Side-chain replacements in an antibody against a PTS subunit IIA

The target is subunit IIA of a PTS lactose/cellobiose transporter from Peptoniphilaceae, or possibly one domain of it. The site is largely helical and mixes nonpolar, aromatic and charged side chains.

Target sequence: MKDSFTYEDIIMTIIAQSGEARTYSMEAIKKAKTNEFDIAEEYLKKANDCFLEAHKVQTQMIQDEINNKKHEVTLLMVHAQDHLMNAMTVRELAEEIISLHKKLQKD

Starting antibody Fv: VH: EVQLVESGGGVVQPGRSLRLSCAASGFTFEDYNMHWVRQAPGKGPEWVAVIFYDLGLKHSADSVKGRFTISRDNSFNTLYLQMNSLGPEDTAVYYCARADPVGEDSGGFRYVAFWGQGTLVTVSS VL: QSVLTQPPSVSGAPGQRVTISCTGSSSNSGGIRDVHWYQQLPGRAPKLLIFDDFILFSGVPDRFSGSKSGTSASLAITGLQTEDEAYYYCQSRLFGSLFQVFGGGTKVTVL

Folding the sequences together gives this model.
Amino acid sequence: MKDSFTYEDIIMTIIAQSGEARTYSMEAIKKAKTNEFDIAEEYLKKANDCFLEAHKVQTQMIQDEINNKKHEVTLLMVHAQDHLMNAMTVRELAEEIISLHKKLQKD
Amino acid sequence: EVQLVESGGGVVQPGRSLRLSCAASGFTFEDYNMHWVRQAPGKGPEWVAVIFYDLGLKHSADSVKGRFTISRDNSFNTLYLQMNSLGPEDTAVYYCARADPVGEDSGGFRYVAFWGQGTLVTVSS
Amino acid sequence: QSVLTQPPSVSGAPGQRVTISCTGSSSNSGGIRDVHWYQQLPGRAPKLLIFDDFILFSGVPDRFSGSKSGTSASLAITGLQTEDEAYYYCQSRLFGSLFQVFGGGTKVTVL
């Protein structure tokens, strides 16, 4: 791995981390369905780590914009943001689904 | 049944080019990120390149960047690796790989559940 | 060299427990992400054993287990059997890294 991040590297990072985060959120739901709530929480933590990585590269781009290093908004960047927003929505819904399964187990 | 069958390996001289192919079957090929992973004799596997299902975005390891190009043809369920400027360090078994479970969970660089049988590339004079 | 360090070999008698470590290098101060483990028999492609640190892949005996702590992960084989003689590889992604890396491999010898 090299330390130079291009615009393409940023886009690839956002897309890849978003896909992994979505996968981890879905795995958390699967574990909650079998009452493995400790493992489900581990999967949510893994998803959060993915979002931290994606936010790092977004923060870098926002800082560039604030410092008058403007980047063109391309369709590819919009597509990457769509992946991120979708993954974040799945993560939030995974928490709600896990909460429902915990409630069903107690009742 | 998921099947990945690599072809195109062989013995080539340094500086030459070679193109690998991987025929995929048993899954909806166009929905998955596809990878090449290689393994030099006596060493562990090394990730080489990925091509995303999404818009055909692609990325390669630094060790092959500029020399190797991953591509896909979804009409023929085929993955390719174009290898230019080959050197002895590129000698390895090259595996076609699908990294993620089937379905909508194919967006990440996680683990490799499905490996082809591999095709040997030997670079020697 | 490999950014994930594994011992080159471990050995044990049948029925014993062996462990294989997988450690991120000192240049990876941010730690390691999920660790996955593979078994490779001679002349064969690697086969997934453990994914996401500790989850057994389908069809893998439960005498295989995995764990992770900080920058280090471990694969354990209990009740060692002769068919367990193989090379074992860890795979992970380092924090701040875009792509997955593999360890150099550990030869397990059954005495």
């Amino acid at each position: 791995m090299k330390d130079s991040f291009t615009y393409e590297d940023i886009i690839m990072t956002i897309i890849a981390q978003s896909g992994e985060a979505r996968t981890y959120s879905m795995e958390a739901i699967k574990k909650a369905k079998t009452n493995e709530f400790d493992i489900a929480e581990e999967y949510l933590k893994k998803a959060n780590d993915c979002f931290l990585e994606a936010h790092k590269v977004q923060t870098q781009m926002i800082q560039d914009e604030i410092n008058n290093k403007k980047h063109e908004v391309t369709l590819l960047m919009v597509h990457a943001q769509d992946h991120l927003m979708n993954a974040m929505t799945v993560r939030e819904l995974a928490e709600e689904i896990i909460s429902l399964h915990k409630k069903l187990q107690k009742d | 049944e998921v099947q990945l069958v690599e072809s195109g390996g062989g013995v080539v001289q340094p500086g030459r080019s070679l193109r690998l192919s991987c025929a995929a079957s048993g899954f909806t090929f166009e929905d998955y990120n596809m990878h090449w992973v290689r393994q030099a004799p006596g060493k562990g596997p090394e990730w080489v390149a990925v091509i995303f299902y999404d818009l055909g975005l692609k990325h390669s390891a630094d060790s092959v960047k500029g020399r190797f190009t991953i591509s896909r043809d979804n009409s023929f369920n085929t993955l390719y690796l174009q290898m230019n400027s080959l050197g002895p360090e590129d000698t390895a078994v090259y595996y076609c790989a699908r990294a993620d479970p089937v379905g909508e969970d194919s967006g990440g660089f996680r683990y490799v559940a499905f490996w082809g049988q591999g095709t040997l590339v030997t670079v020697s004079s | 060299q490999s950014v994930l360090t594994q011992p080159p070999s471990v050995s044990g008698a049948p029925g014993q427990r062996v462990t294989i470590s997988c450690t991120g290098s000192s240049s990876n101060s941010g730690g390691i992400r999920d660790v996955h483990w593979y078994q490779q028999l001679p002349g064969r492609a690697p086969k997934l054993l453990i994914f996401d640190d500790f989850i057994l892949f389908s069809g893998v005996p439960d005498r295989f287990s995995g764990s992770k702590s900080g920058t280090s992960a471990s694969l354990a084989i209990t009740g060692l059997q002769t068919e367990d003689e193989a090379y074992y590889y860890c795979q992970s992604r380092l924090f701040g890294s875009l792509f997955q890396v593999f360890g150099g491999g550990t030869k397990v010898t059954v005495l």

All structures and binding effects here come from computation, not measurement. Numbering is sequential along each chain. HC and LC mark the antibody's heavy and light chains, and unmarked residues belong to the target. Each variant is built on and compared with the working design, the best so far.

1. HC Phe109→Leu / LC Arg33→Gly / LC Gly96→Gln. The phenylalanine rests on Ala16 and bonds to Glu20 through its backbone. Glu53 pairs with the arginine and hydrogen-bonds to the glycine backbone. The modelled interaction gets weaker. LC Gly33 makes no lasting contact and the other new residues only graze the target, so lost bonds to Glu53 and Glu20 may be responsible.

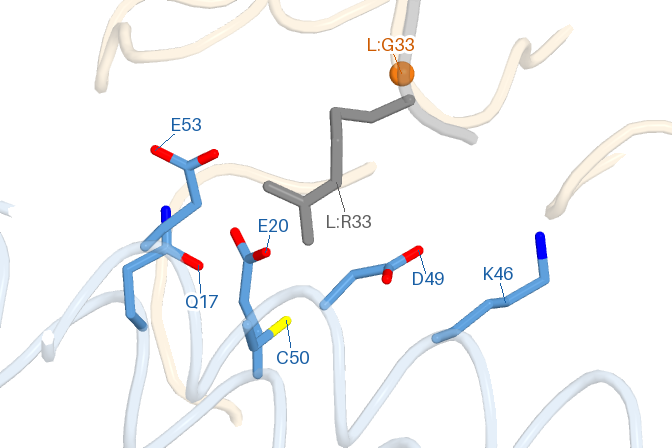
LC Arg33→Gly near Asp49 and Glu53, with the old side chain gray, the new one orange and target residues blue. Throughout, dashed lines are the polar contacts of just the one model drawn; the discussion ignores those that don't recur across predictions.

2. HC Asp54→Tyr / HC Phe109→Asn / LC Asp52→Met. HC Asp54 hydrogen-bonds to His79 and His83, HC Phe109 covers Ala16, and LC Asp52 hydrogen-bonds to Tyr43. This variant ranks lower. The tyrosine lies against Ile15, Leu76 and His79, the methionine meets Tyr24, and the asparagine hardly reaches Ala16. The added packing apparently fails to repay the lost hydrogen bonds.

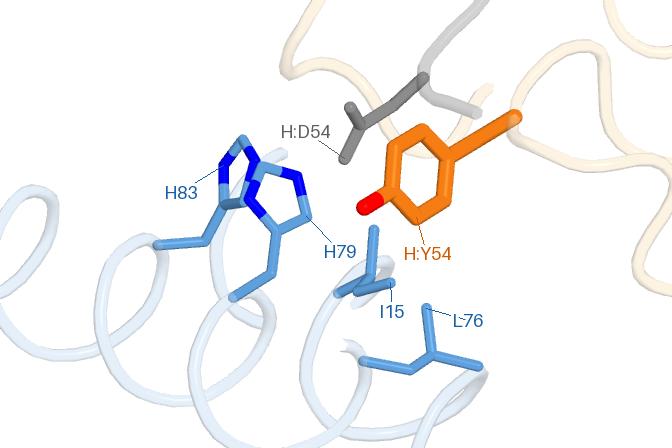
HC Asp54→Tyr with Ile15, Leu76, His79 and His83.

3. HC Leu57→Phe / LC Asp34→Asn / LC Asp52→Leu. In CDR-H2, the leucine touches Met12 and Leu76. LC Asp34 bonds to Tyr24 and Lys46, and LC Asp52 to Tyr43. Binding is far less likely, by the model. No reliable pose emerges, so the cause is uncertain, though removing neighbouring negative charges near Lys46 could contribute.

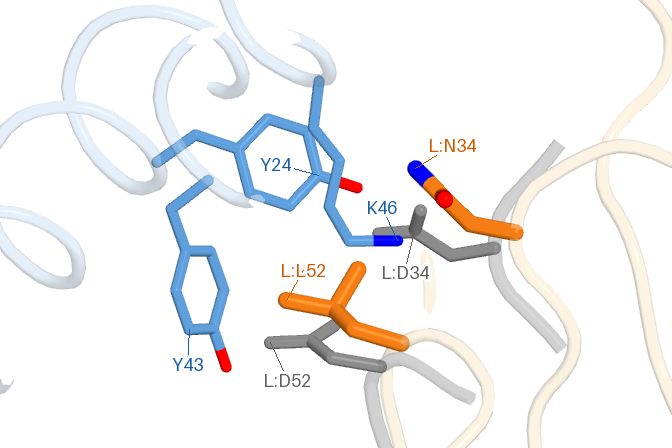
LC Asp52→Leu / LC Asp34→Asn, overlaid on the working design's pose, with Tyr24, Tyr43 and Lys46.

4. HC Leu57→Glu / HC Gly108→Asp / HC Phe109→Tyr / LC Asp52→Trp. The original residues contact Met12 and Leu76, Gly19 and Glu20 (faintly), Ala16, and Tyr43, respectively. The set is predicted to impair binding severely. Its placement is too uncertain to read contacts from, but new acids beside nonpolar Met12 and acidic Glu20 are plausible liabilities.

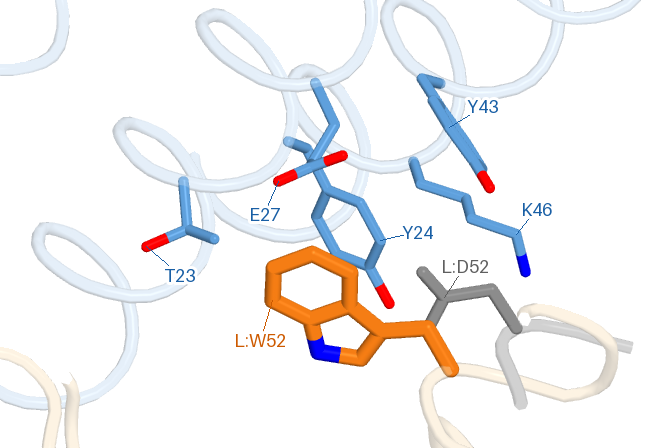
LC Asp52→Trp with Tyr24, Glu27, Tyr43 and Lys46.

5. HC Asp54→Tyr / HC Phe109→Arg / LC Arg33→Tyr / LC Asp52→Arg. These positions hold His79 and His83, Ala16, Glu53, and Tyr43, in that order. The variant ranks much lower. The model settles on no dependable arrangement, perhaps because polar partners change across the whole site and a positive charge arrives near Lys46.

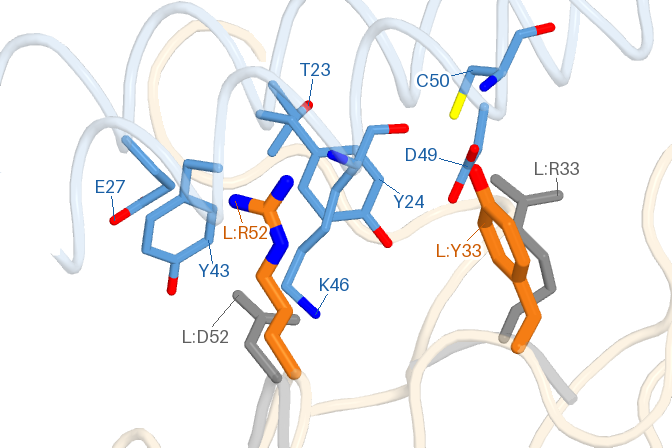
LC Arg33→Tyr / LC Asp52→Arg, superimposed on the working design's pose, with Tyr43, Lys46 and Asp49.

6. HC Ser106→Gly / LC Asp34→Ser / LC Gly96→Phe. The serine has no stable contact, the aspartate bonds to Tyr24 and forms a salt bridge with Lys46, and the glycine backbone bonds to Glu53. The modelled interaction gets stronger, and this becomes the working design. LC Ser34 hydrogen-bonds to Tyr24 and Lys46, while LC Phe96 keeps the backbone bond and lays its ring against Glu53 and Lys56. HC Gly106 brushes Gly19, HC Asp105 gains a salt bridge to Arg22, and HC Phe109 loses its bond to Glu20. Extra packing with most polar links preserved may explain the gain, though no replacement is isolated.

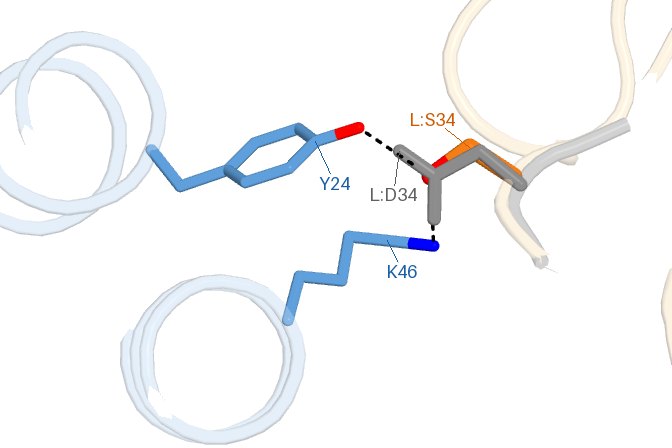
LC Asp34→Ser with Tyr24 and Lys46.

7. HC Asp105→Ile / LC Asp52→Val / LC Leu98→Tyr. The aspartates bond to Arg22 and Tyr43, respectively, and the leucine touches Thr13. Predicted binding suffers greatly. The isoleucine and valine lie against those same partners without bonding, the tyrosine reaches Met12 and Ala16, and LC Ser34 loses Lys46. A disrupted polar network around Tyr43 and Lys46 is a likely cost.

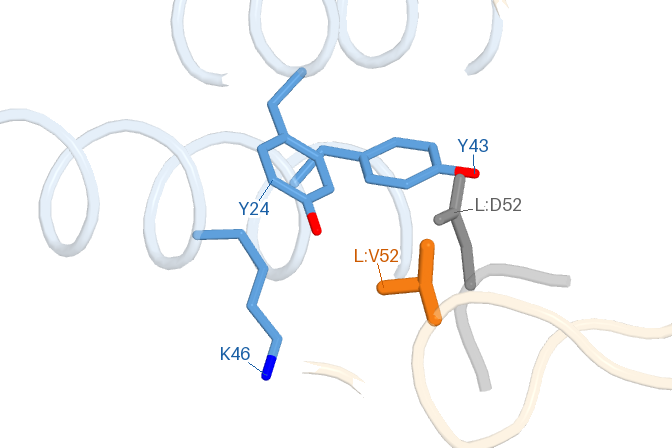
LC Asp52→Val with Tyr24, Tyr43 and Lys46.

8. HC Pro101→Asn / HC Asp105→Gln / LC Asp53→Tyr. The proline skims Thr23, while HC Asp105 pairs with Arg22 and LC Asp53 with Lys46. This variant falls far down the ranking. With no trustworthy pose, the explanation is tentative: neutral replacements cannot keep those salt bridges.

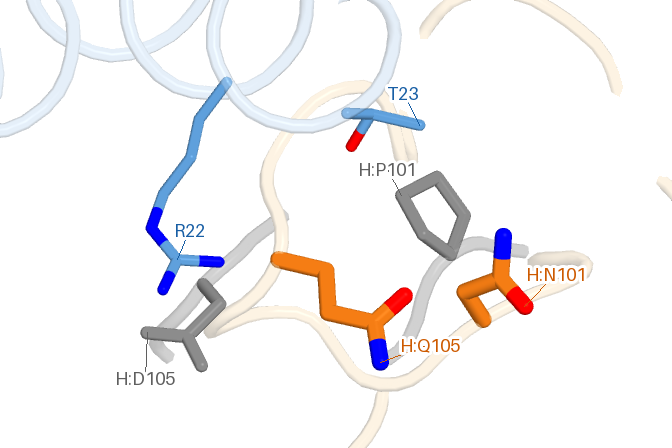
HC Asp105→Gln / HC Pro101→Asn, placed on the working design's pose, with Arg22 and Thr23.

9. HC Tyr53→Arg / HC Asp105→Ala / HC Phe109→Leu / LC Asp52→His. The tyrosine grazes His83, and the others engage Arg22, Ala16 and Tyr43, respectively. The modelled interaction gets much weaker. The leucine still covers Ala16, but the arginine finds no partner and the alanine abandons Arg22. The histidine bonds to Tyr24 instead of Tyr43, and LC Ser34 releases Lys46, which again suggests this polar patch is sensitive.

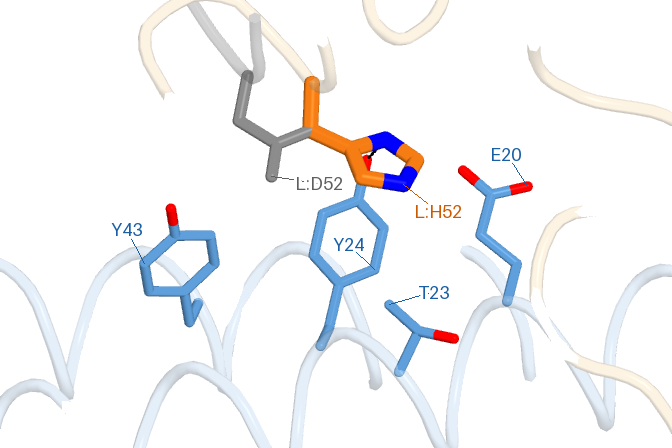
LC Asp52→His with Glu20, Thr23, Tyr24 and Tyr43.

10. HC Leu55→Phe / HC Pro101→Arg / HC Gly108→Ile / HC Arg110→Ser. The leucine touches His79, the proline and glycine sit loosely by Thr23 and Glu20, and HC Arg110 lies along Glu20 and Tyr24. The ranking is essentially unchanged, so the working design stays. The phenylalanine adds Leu76, HC Arg101 meets Thr23, the isoleucine meets Ala16, and the serine backbone bonds to Glu20. These gains may just offset the packing lost with HC Arg110.

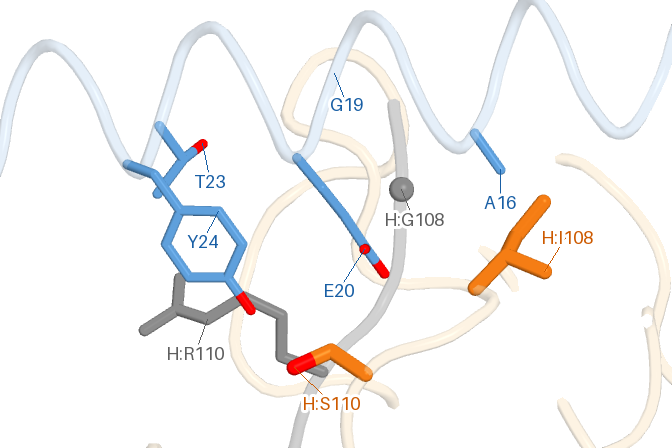
HC Arg110→Ser / HC Gly108→Ile with Ala16, Glu20, Thr23 and Tyr24.

11. HC Leu57→Met / LC Arg93→Ser / LC Gln100→Lys. The leucine contacts Met12 and Leu76. In CDR-L3, the arginine bonds to Gln17 and bridges Glu20 and Glu53, while the glutamine has no steady partner. The variant is less likely to bind, by the model. The methionine packs against Ile15, Leu76 and His79, but neither serine nor lysine engages the target. Removing a positive charge between glutamates is the probable cost.

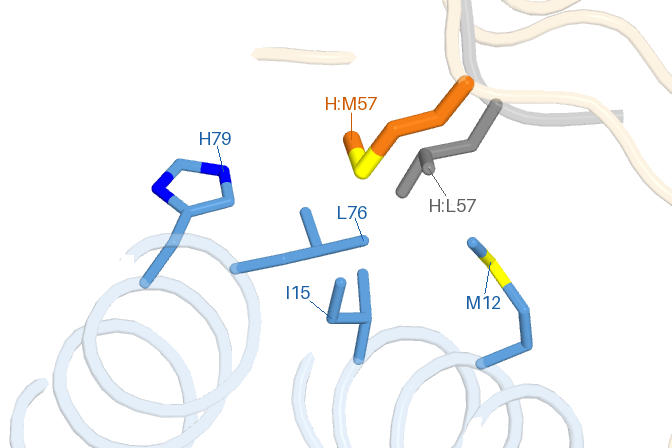
HC Leu57→Met with Met12, Ile15, Leu76 and His79.

12. HC Gly108→Tyr / HC Phe109→His / LC Ser34→Trp. The glycine skims Gly19 and Glu20, the phenylalanine covers Ala16, and the serine bonds to Tyr24 and Lys46. These changes are predicted to impair binding sharply. The tyrosine takes over Ala16 and the histidine merely brushes Glu20. The tryptophan keeps the Tyr24 bond and spreads over Lys46, Asp49 and Cys50, but no longer bonds to the lysine. Its bulk may suit this charged patch poorly.

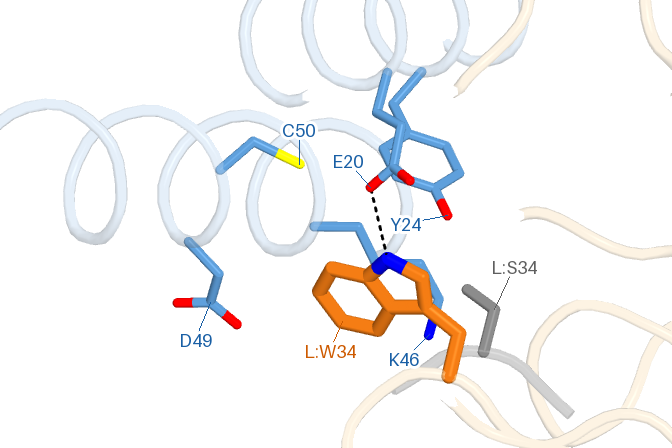
LC Ser34→Trp with Tyr24, Lys46, Asp49 and Cys50.

13. HC Lys58→Leu / LC Asp53→Gly / LC Leu98→Arg. The lysine grazes Met12, the aspartate pairs with Lys46, and the leucine touches Thr13. The result ranks far lower. HC Leu58 stays peripheral, the glycine loses contact, and the arginine reaches Phe5 and forms a salt bridge with Asp9. That new pair seems a poor substitute for the one with Lys46.

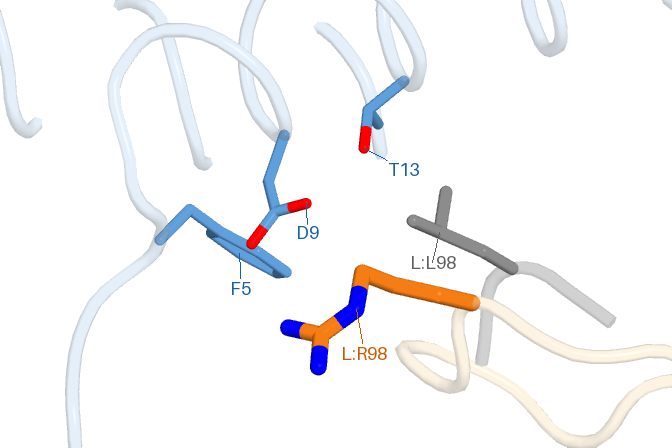
LC Leu98→Arg with Phe5, Asp9 and Thr13.

14. HC Phe52→Trp / HC Pro101→Tyr / HC Asp105→Tyr / LC Phe95→Ala. HC Phe52 lies on Met12 and Ile15, the proline skims Thr23, the aspartate pairs with Arg22, and LC Phe95 covers Asp49 and Glu53. The combination is predicted to improve binding and becomes the working design. The tryptophan packs on Ile15 and Ala16, and HC Tyr105 on Arg22 and Met26. HC Tyr101 has no lasting contact, the alanine scarcely reaches Glu53, and LC Arg33 gives up a salt bridge to Glu20. Broad rings over nonpolar surface may outweigh these losses, but the credit cannot be divided.

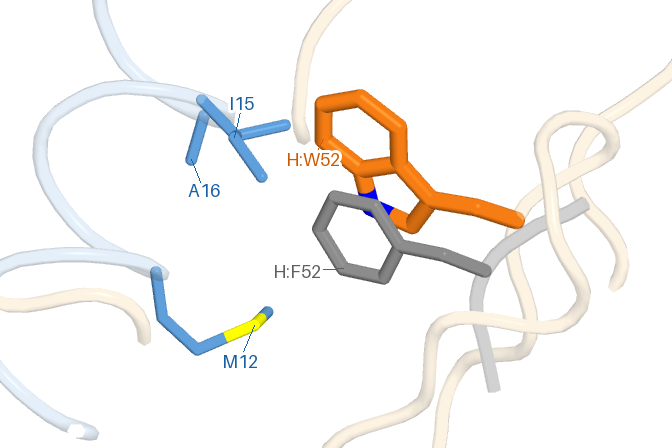
HC Phe52→Trp with Met12, Ile15 and Ala16.

15. LC Ser29→Thr / LC Arg33→Tyr / LC Phe96→Tyr. The serine brushes Met1, the arginine touches Asp49 and pairs with Glu53, and the phenylalanine lies against Glu53 and Lys56. The modelled interaction weakens greatly. The threonine makes no steady contact, LC Tyr33 hydrogen-bonds to Glu53, and LC Tyr96 extends to Phe5, Thr13 and Val57. The antibody shifts, and although CDR-H3 gains bonds to Glu20, LC Arg93 loses that partner and HC Asp54 its histidine bonds. Local gains probably come at the expense of the overall fit.

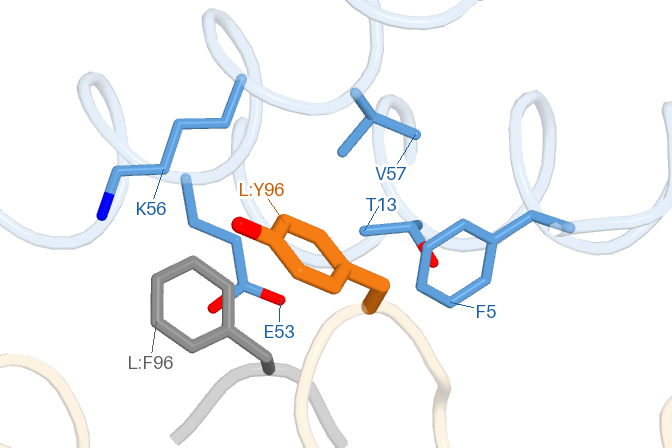
LC Phe96→Tyr with Phe5, Thr13, Glu53, Lys56 and Val57.

The best design is variant 14, which also carries the replacements of variant 6. It ranks far above the start, with a confidently modelled interface.

Final sequence: VH: EVQLVESGGGVVQPGRSLRLSCAASGFTFEDYNMHWVRQAPGKGPEWVAVIWYDLGLKHSADSVKGRFTISRDNSFNTLYLQMNSLGPEDTAVYYCARADYVGEYGGGFRYVAFWGQGTLVTVSS VL: QSVLTQPPSVSGAPGQRVTISCTGSSSNSGGIRSVHWYQQLPGRAPKLLIFDDFILFSGVPDRFSGSKSGTSASLAITGLQTEDEAYYYCQSRLAFSLFQVFGGGTKVTVL

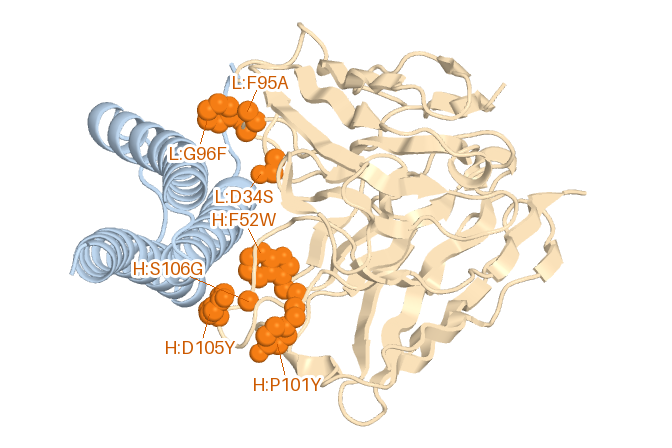
The final complex, with the target pale blue, the binder pale orange and side chains that differ from the start as orange spheres.

The predictions favor aromatic packing added around preserved polar contacts, although every replacement was judged in combination with others. On the polar side, they favor HC Asp54 at His79 and His83, LC Asp52 at Tyr43, LC Asp53 at Lys46, and a small hydrogen-bonding residue such as LC Ser34 at Tyr24 and Lys46. Glu20 and Glu53 are best met by positive charge, supplied by LC Arg93 and, for Glu53, LC Arg33.

For packing, the model favors HC Leu57, HC Trp52 and HC Phe109 over Met12, Ile15 and Ala16, HC Tyr105 over Arg22 and Met26, and LC Phe96 along Glu53 and Lys56. It argues against trading the polar anchors for extra bulk or stripping the arginines from the acidic patch. Every variant that replaces LC Asp52 or HC Phe109 ranks lower, so both are best left in place.